User: The target is UPF0122 protein DEO95_12115, from Eubacteriales.

Target sequence: MSKNFQVSELLDYYGALLTDKQRETVEFYYNDDLSLGEIAENTGISRQGVRDSIKRSEAVLFEAEEKLGLLQKSKELQERLDTIRKYIDVIDNLNIRRYRSNDINESIKIILAELEKLKEM

Starting binder: RRRRRRGRGRRRRFRRYLRRRERREERRKAFQKLAARLAERQLDYNKERRKRKVKDGGDGEGEEEAEEELEEKDAFLKKFIAAVRRNQ

Model: All structures and binding changes here are computed predictions, not measurements.

User: The first trial is R27->A/F80->Y. Binder R27 forms a salt bridge with target D12, and F80 rests against target Y13, Y14, L17 and L68. Does this improve, impair or maintain binding?

Model: It likely maintains predicted binding, so the start remains the working design. A27 loses the bridge, while Y80 reaches target L70 and hydrogen-bonds to the target's Y13 backbone. Loss and gain may cancel.

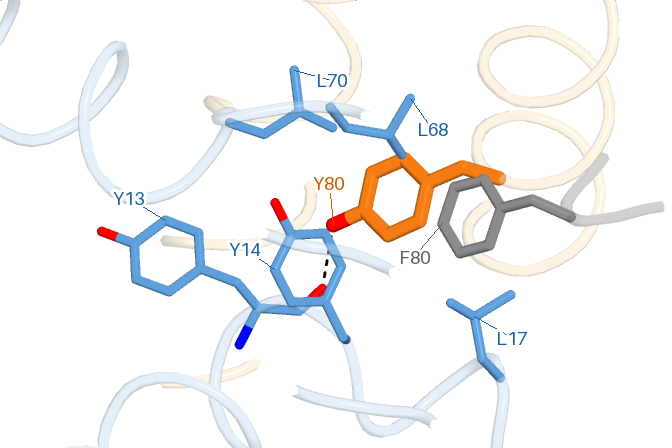
F80->Y, old side chain gray and new orange, with target Y13, Y14 and L70 in blue. The close-ups each come from a single predicted structure, whose polar contacts are dashed; the description keeps to bonds found in a majority of the models.

User: Binder L77 touches target L68. Is L77->W bad news for binding?

Model: Yes, predicted binding weakens, so L77 stays. No reliable pose emerges; tryptophan may be too bulky here.

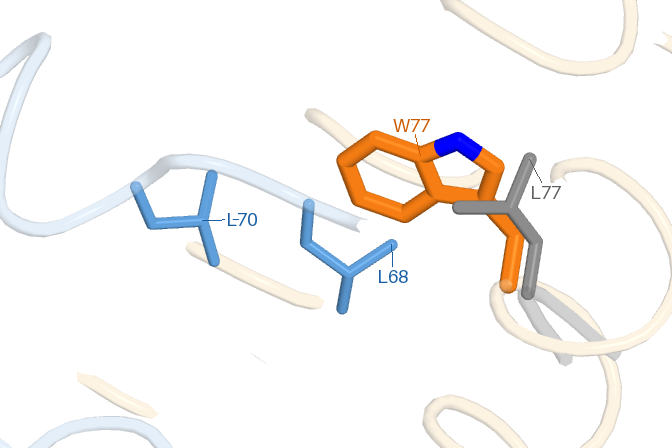
L77->W beside target L68 and L70.

User: Binder F14 has no stable contact, and F31 lies against target D12. True or false: F14->R/F31->K costs binding.

Model: False; predicted binding improves, and this becomes the working design. K31 adds a salt bridge to target D12, while R14 finds no lasting partner. Lysine plausibly suits that carboxylate better than a nonpolar ring, though neither mutation is tested alone.

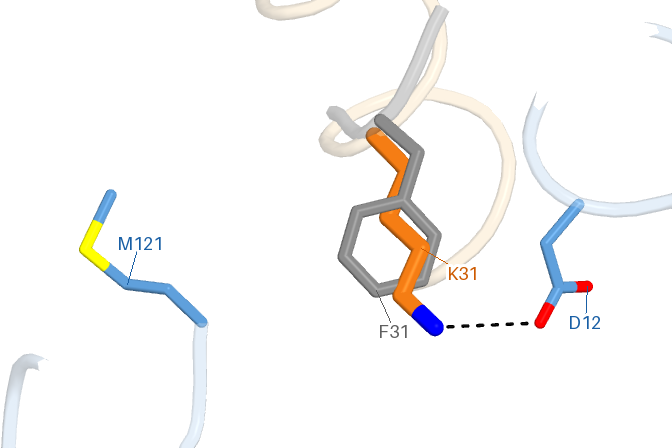
F31->K with target D12 and M121.

User: Binder Y17 touches target F28 and D32, R28 bridges target D12 and E27, R85 is free, and N87 grazes target A16 and R23. How does Y17->L/R28->A/R85->P/N87->E affect binding?

Model: It is predicted to impair binding. A28 loses both bridges, and binder L17 reaches only target D32. Lost charge pairing may contribute, as may proline disturbing the second helix.

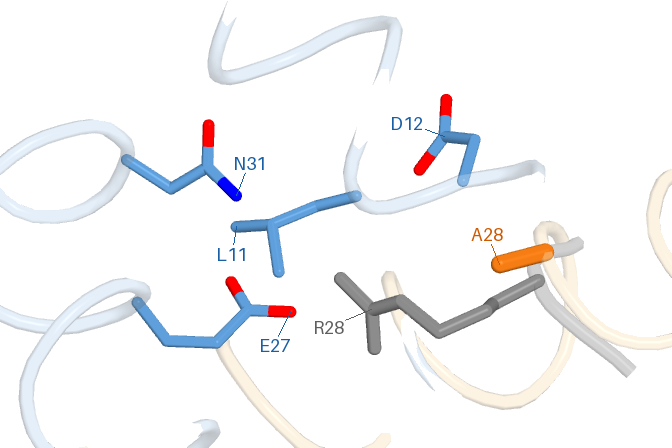
R28->A with target D12 and E27.

User: Is Y17->P/E25->P/Q32->N/L34->Q bad news? Binder Y17 meets target F28 and D32, E25 is free, Q32 skims the region around target D12, and L34 grazes target M121.

Model: Yes, predicted binding falls sharply. The pose is uncertain, perhaps because two prolines disrupt the first helix.

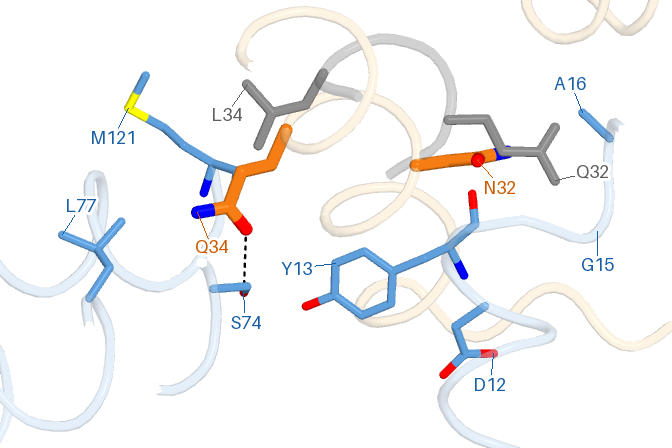
Q32->N/L34->Q near target D12, Y13 and M121.

User: Binder Q42 just reaches target K73. True or false: Q42->K sacrifices some binding.

Model: True, in the prediction. That contact disappears, as does binder R24's bridge to target E27. Repulsion between the lysines may shift the binder.

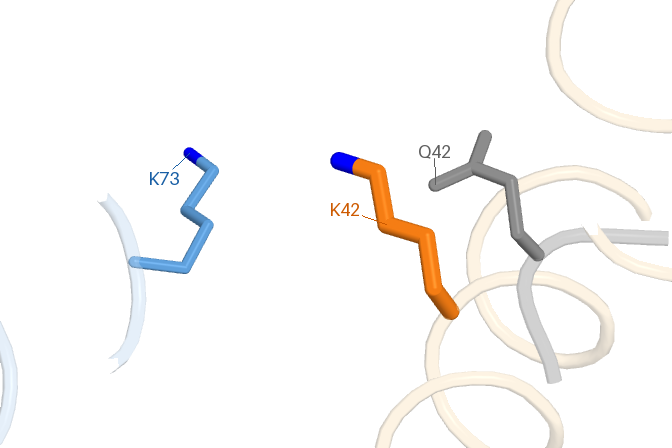
Q42->K beside target K73.

User: Binder K31 pairs with target D12, A83 touches target A16, and V84 and N87 brush that same alanine. Estimate the effect of K31->W/A83->M/V84->A/N87->F.

Model: Expected binding is greatly impaired. Without a dependable pose, I can only suspect the removed charge and added bulk.

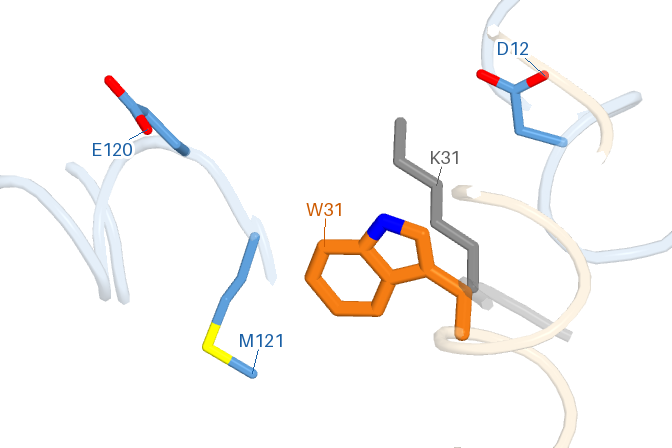
K31->W laid onto the earlier pose, near target D12, E120 and M121.

User: Binder R24 bridges target E27 and D32, F76 sits against target L17, A64, K67 and L68, and K73 and V84 make glancing contacts. Is R24->A/K73->M/F76->Y/V84->F bad news?

Model: Yes, modelled binding is far worse. The binder cannot be placed reliably; losing R24's bridges is one possible cause.

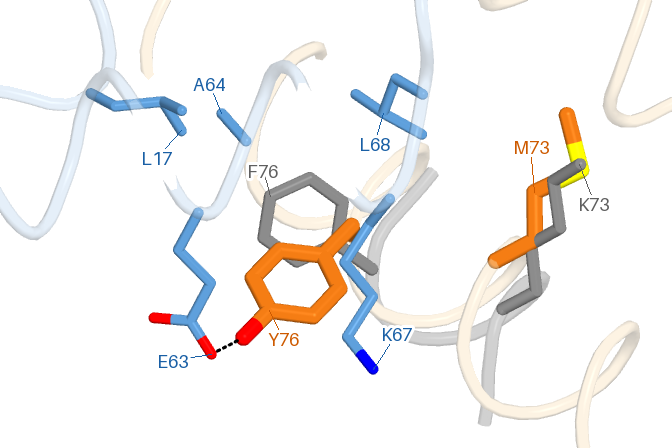
K73->M/F76->Y with target A64, K67 and L68.

User: Binder R24, F76 and A83 still have those contacts, and Q32 skims target D12 and its neighbors. True or false: R24->Q/Q32->R/F76->Y/A83->V costs binding.

Model: True, predicted binding drops. Y76 trades target L17 for target E63, V83 picks up target L17, and Q24 loses both bridges. New bridges from binder R14 and R20 apparently cannot compensate.

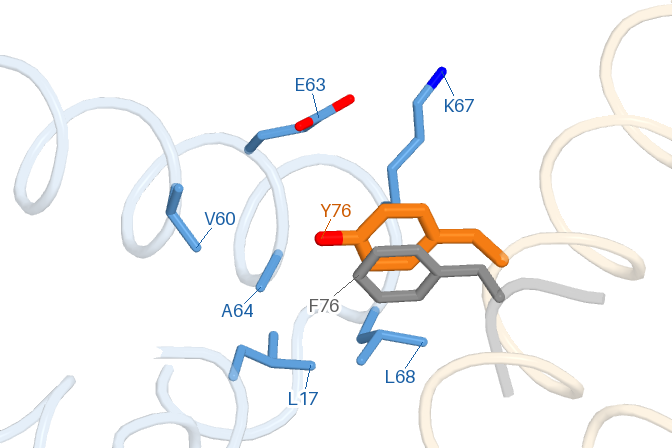
F76->Y among target L17, E63, K67 and L68.

User: What about Y17->F/Q42->R/F80->H/A83->R? Binder Y17 touches target F28 and D32, Q42 grazes target K73, F80 occupies the patch around target Y14, and A83 meets target A16.

Model: Predicted binding is severely impaired. No trustworthy pose results, but polar histidine and charged arginine may suit that hydrophobic surface poorly.

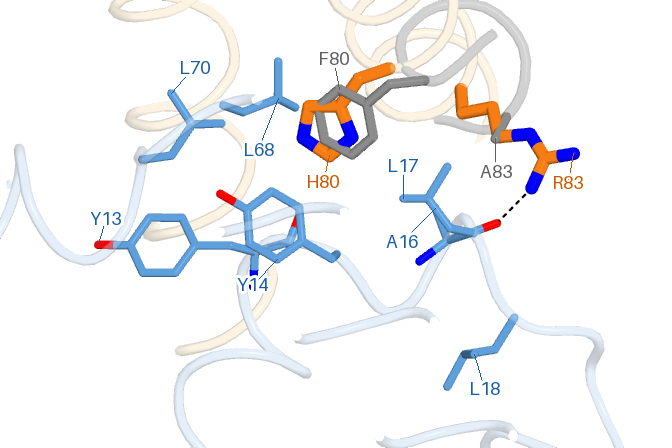
F80->H/A83->R with target Y14, A16 and L17.

User: Binder R28 bridges target D12 and E27, and F76 contacts target L17, A64, K67 and L68. Is R28->K/F76->Y bad news?

Model: Neither good nor bad for predicted binding, so the working design stands. K28 keeps the bridge to target E27 only, and Y76 loses target L17. Gains elsewhere, including packing on target L70, may offset this.

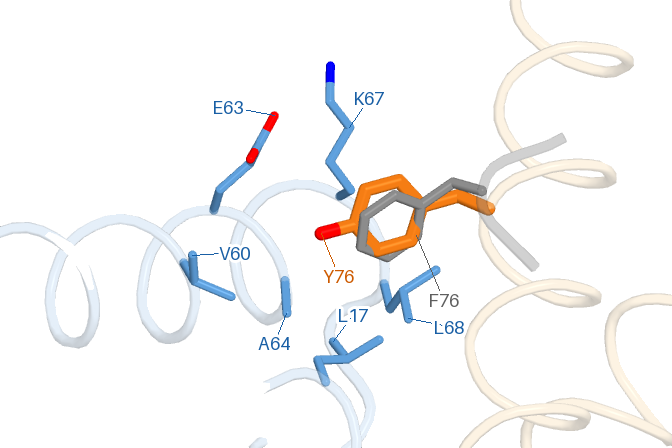
F76->Y beside target L17, A64, K67 and L68.

User: Binder F80 nestles against target Y13, Y14, L17 and L68. True or false: F80->M loses binding.

Model: True, as modelled. Methionine misses target Y13, suggesting that a broad ring covers this patch better.

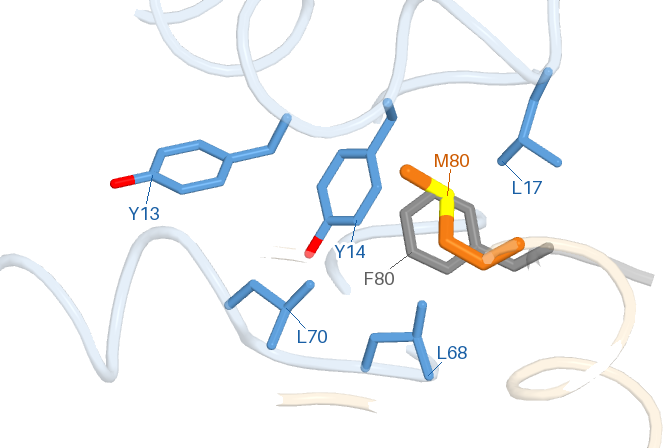
F80->M with target Y13, Y14, L17 and L68.

User: Estimate the effect of R24->G/F80->L/A83->W/N87->I. Binder R24 pairs with target E27 and D32, F80 fills that same patch, and A83 and N87 border target A16.

Model: Computed binding is much weaker. The pose is unresolved; lost bridges, a missing ring and crowding could each contribute.

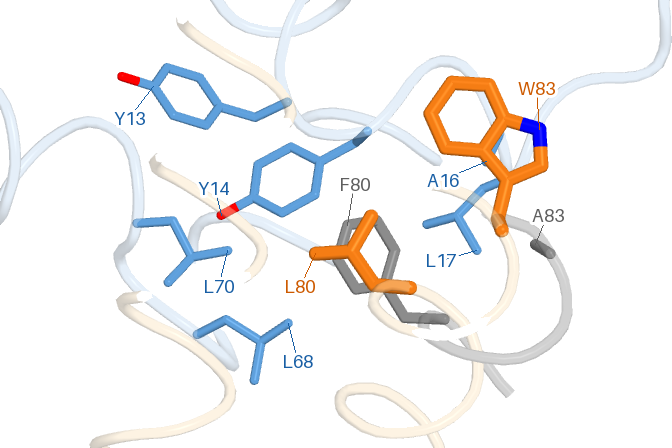
F80->L/A83->W near target Y13, A16 and L17.

User: Binder Y17 lies on target F28 and D32, and A35 brushes target Y13 and L70. Is Y17->H/A35->P bad news?

Model: Yes, predicted binding declines. H17 keeps only target F28, and binder R28 loses its bridge to target D12. P35 contacts target Y13 but may distort its own helix.

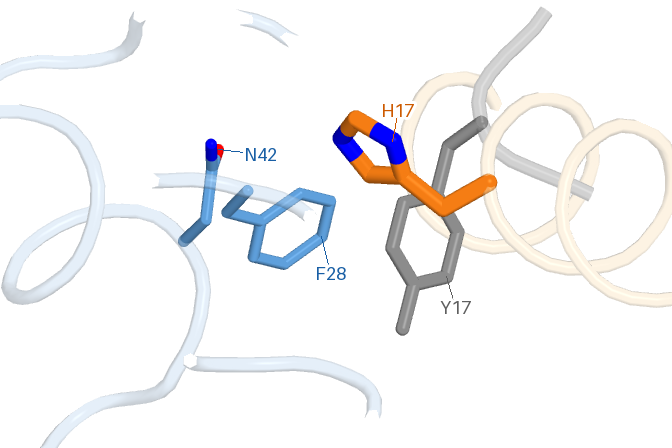
Y17->H near target F28 and N42, with the old binder laid onto the new pose.

User: Binder F80 still touches target Y13, Y14, L17 and L68. True or false: F80->Y alone costs binding.

Model: False; it gains predicted binding and joins the working design. Tyrosine keeps those contacts, adds target L70 and hydrogen-bonds to the target's Y13 backbone, probably anchoring the ring. R27->A may have masked this benefit in the first trial, though the background differed.

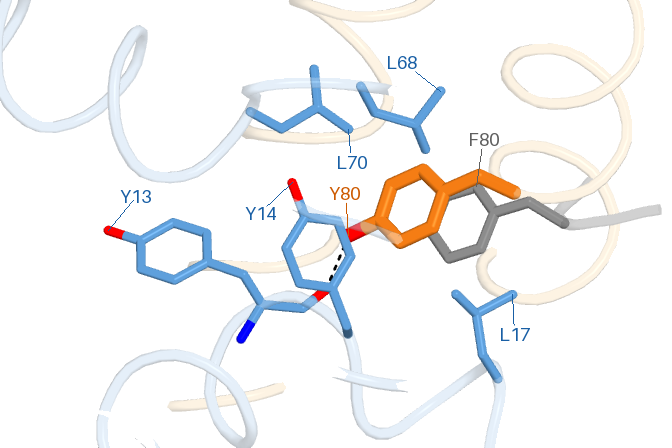
F80->Y among target Y13, Y14, L17, L68 and L70.

User: Binder Y17 now hydrogen-bonds to target D32, while L18, R21 and E25 lack stable partners. Does Y17->L/L18->M/R21->L/E25->K improve, impair or maintain binding?

Model: It improves predicted binding, and all four mutations carry forward. Binder L17 contacts target F28, D32 and L34, M18 meets target E24, and L21 lies along target E24 and E27. Binder R13 and R14 gain bridges to target E38 and E24, respectively. This longer interface probably outweighs placing K25 near the like-charged target R23, but no single mutation can take the credit.

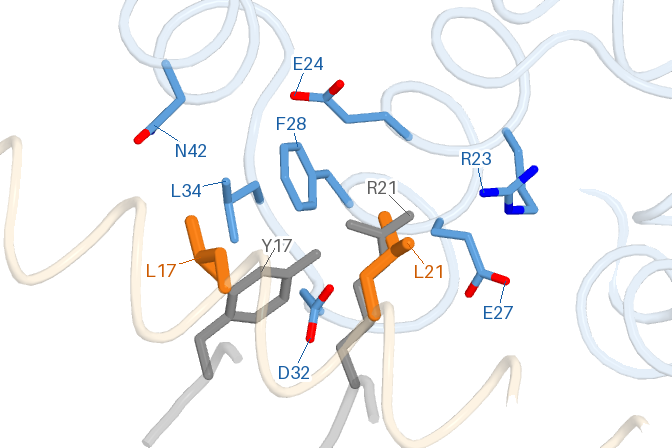
Y17->L/R21->L with target E24, E27, F28 and L34.

User: Binder R13, L17 and K25 sit as just described, and R24 bridges target E27 and D32. Is R13->V/L17->Q/R24->K/K25->R bad news?

Model: Yes, predicted binding drops steeply. V13, Q17 and R25 hold no lasting contacts, and K24 only hydrogen-bonds to target N31. Losing bridges and packing together likely loosens the first helix.

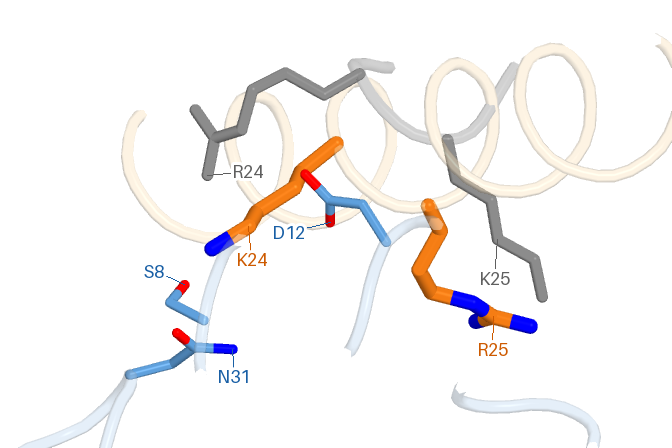
R24->K/K25->R near target S8, D12 and N31, with the old binder laid onto the new pose.

User: Binder E64 has no stable contact, and L77 touches target L68. True or false: E64->K/L77->A costs binding.

Model: False; predicted binding is retained, and the working design stays unchanged. K64 remains free and A77 only grazes target L68, so leucine's packing seems dispensable.

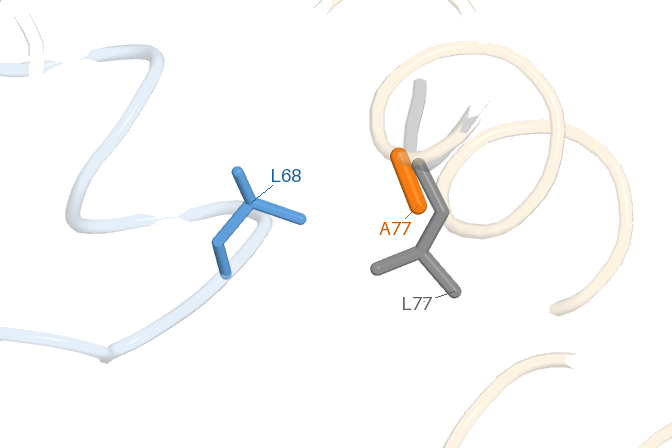
L77->A beside target L68.

User: Binder Y80 hydrogen-bonds to the target's Y13 backbone and touches target Y14, L17, L68 and L70. Estimate the effect of Y80->I.

Model: It is expected to impair binding. Isoleucine keeps only target L17 and L68, presumably lacking both the ring's reach and its hydroxyl.

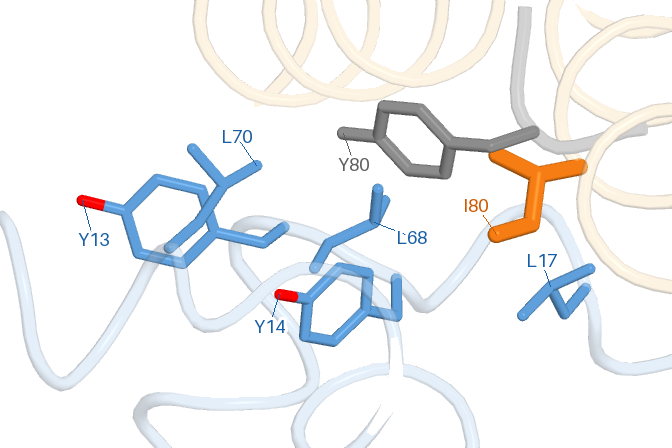
Y80->I with target Y13, Y14, L17, L68 and L70.

User: Which design is best overall?

Model: The one carrying F14->R/Y17->L/L18->M/R21->L/E25->K/F31->K/F80->Y. It is predicted to bind far better than the start, with a confidently modelled interface.

Final binder: RRRRRRGRGRRRRRRRLMRRLERRKERRKAKQKLAARLAERQLDYNKERRKRKVKDGGDGEGEEEAEEELEEKDAFLKKYIAAVRRNQ

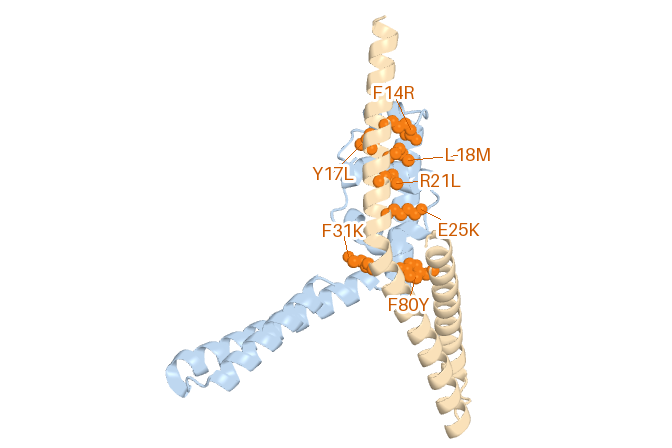
The final complex, target pale blue and binder pale orange, with changed side chains as orange spheres.

User: What does this target want from a binder?

Model: The predictions favor a first helix that presents positive charges to the target's acids: R24 to target E27 and D32, R28 and K31 to target D12, and R13 and R14 to target E38 and E24. Between these they favor nonpolar side chains at binder positions 17, 18 and 21, supported as a group.

On the second helix, the clearest preference is tyrosine at 80, whose ring covers the hydrophobic patch while its hydroxyl reaches the target backbone. An aromatic residue at 76 and a small one at 83 accompany it.

The predictions disfavor methionine or isoleucine at 80, tryptophan at 77 and lysine at 42. Less directly, from combined mutations, they also argue against helix prolines, replacing R24 and adding bulk at 83.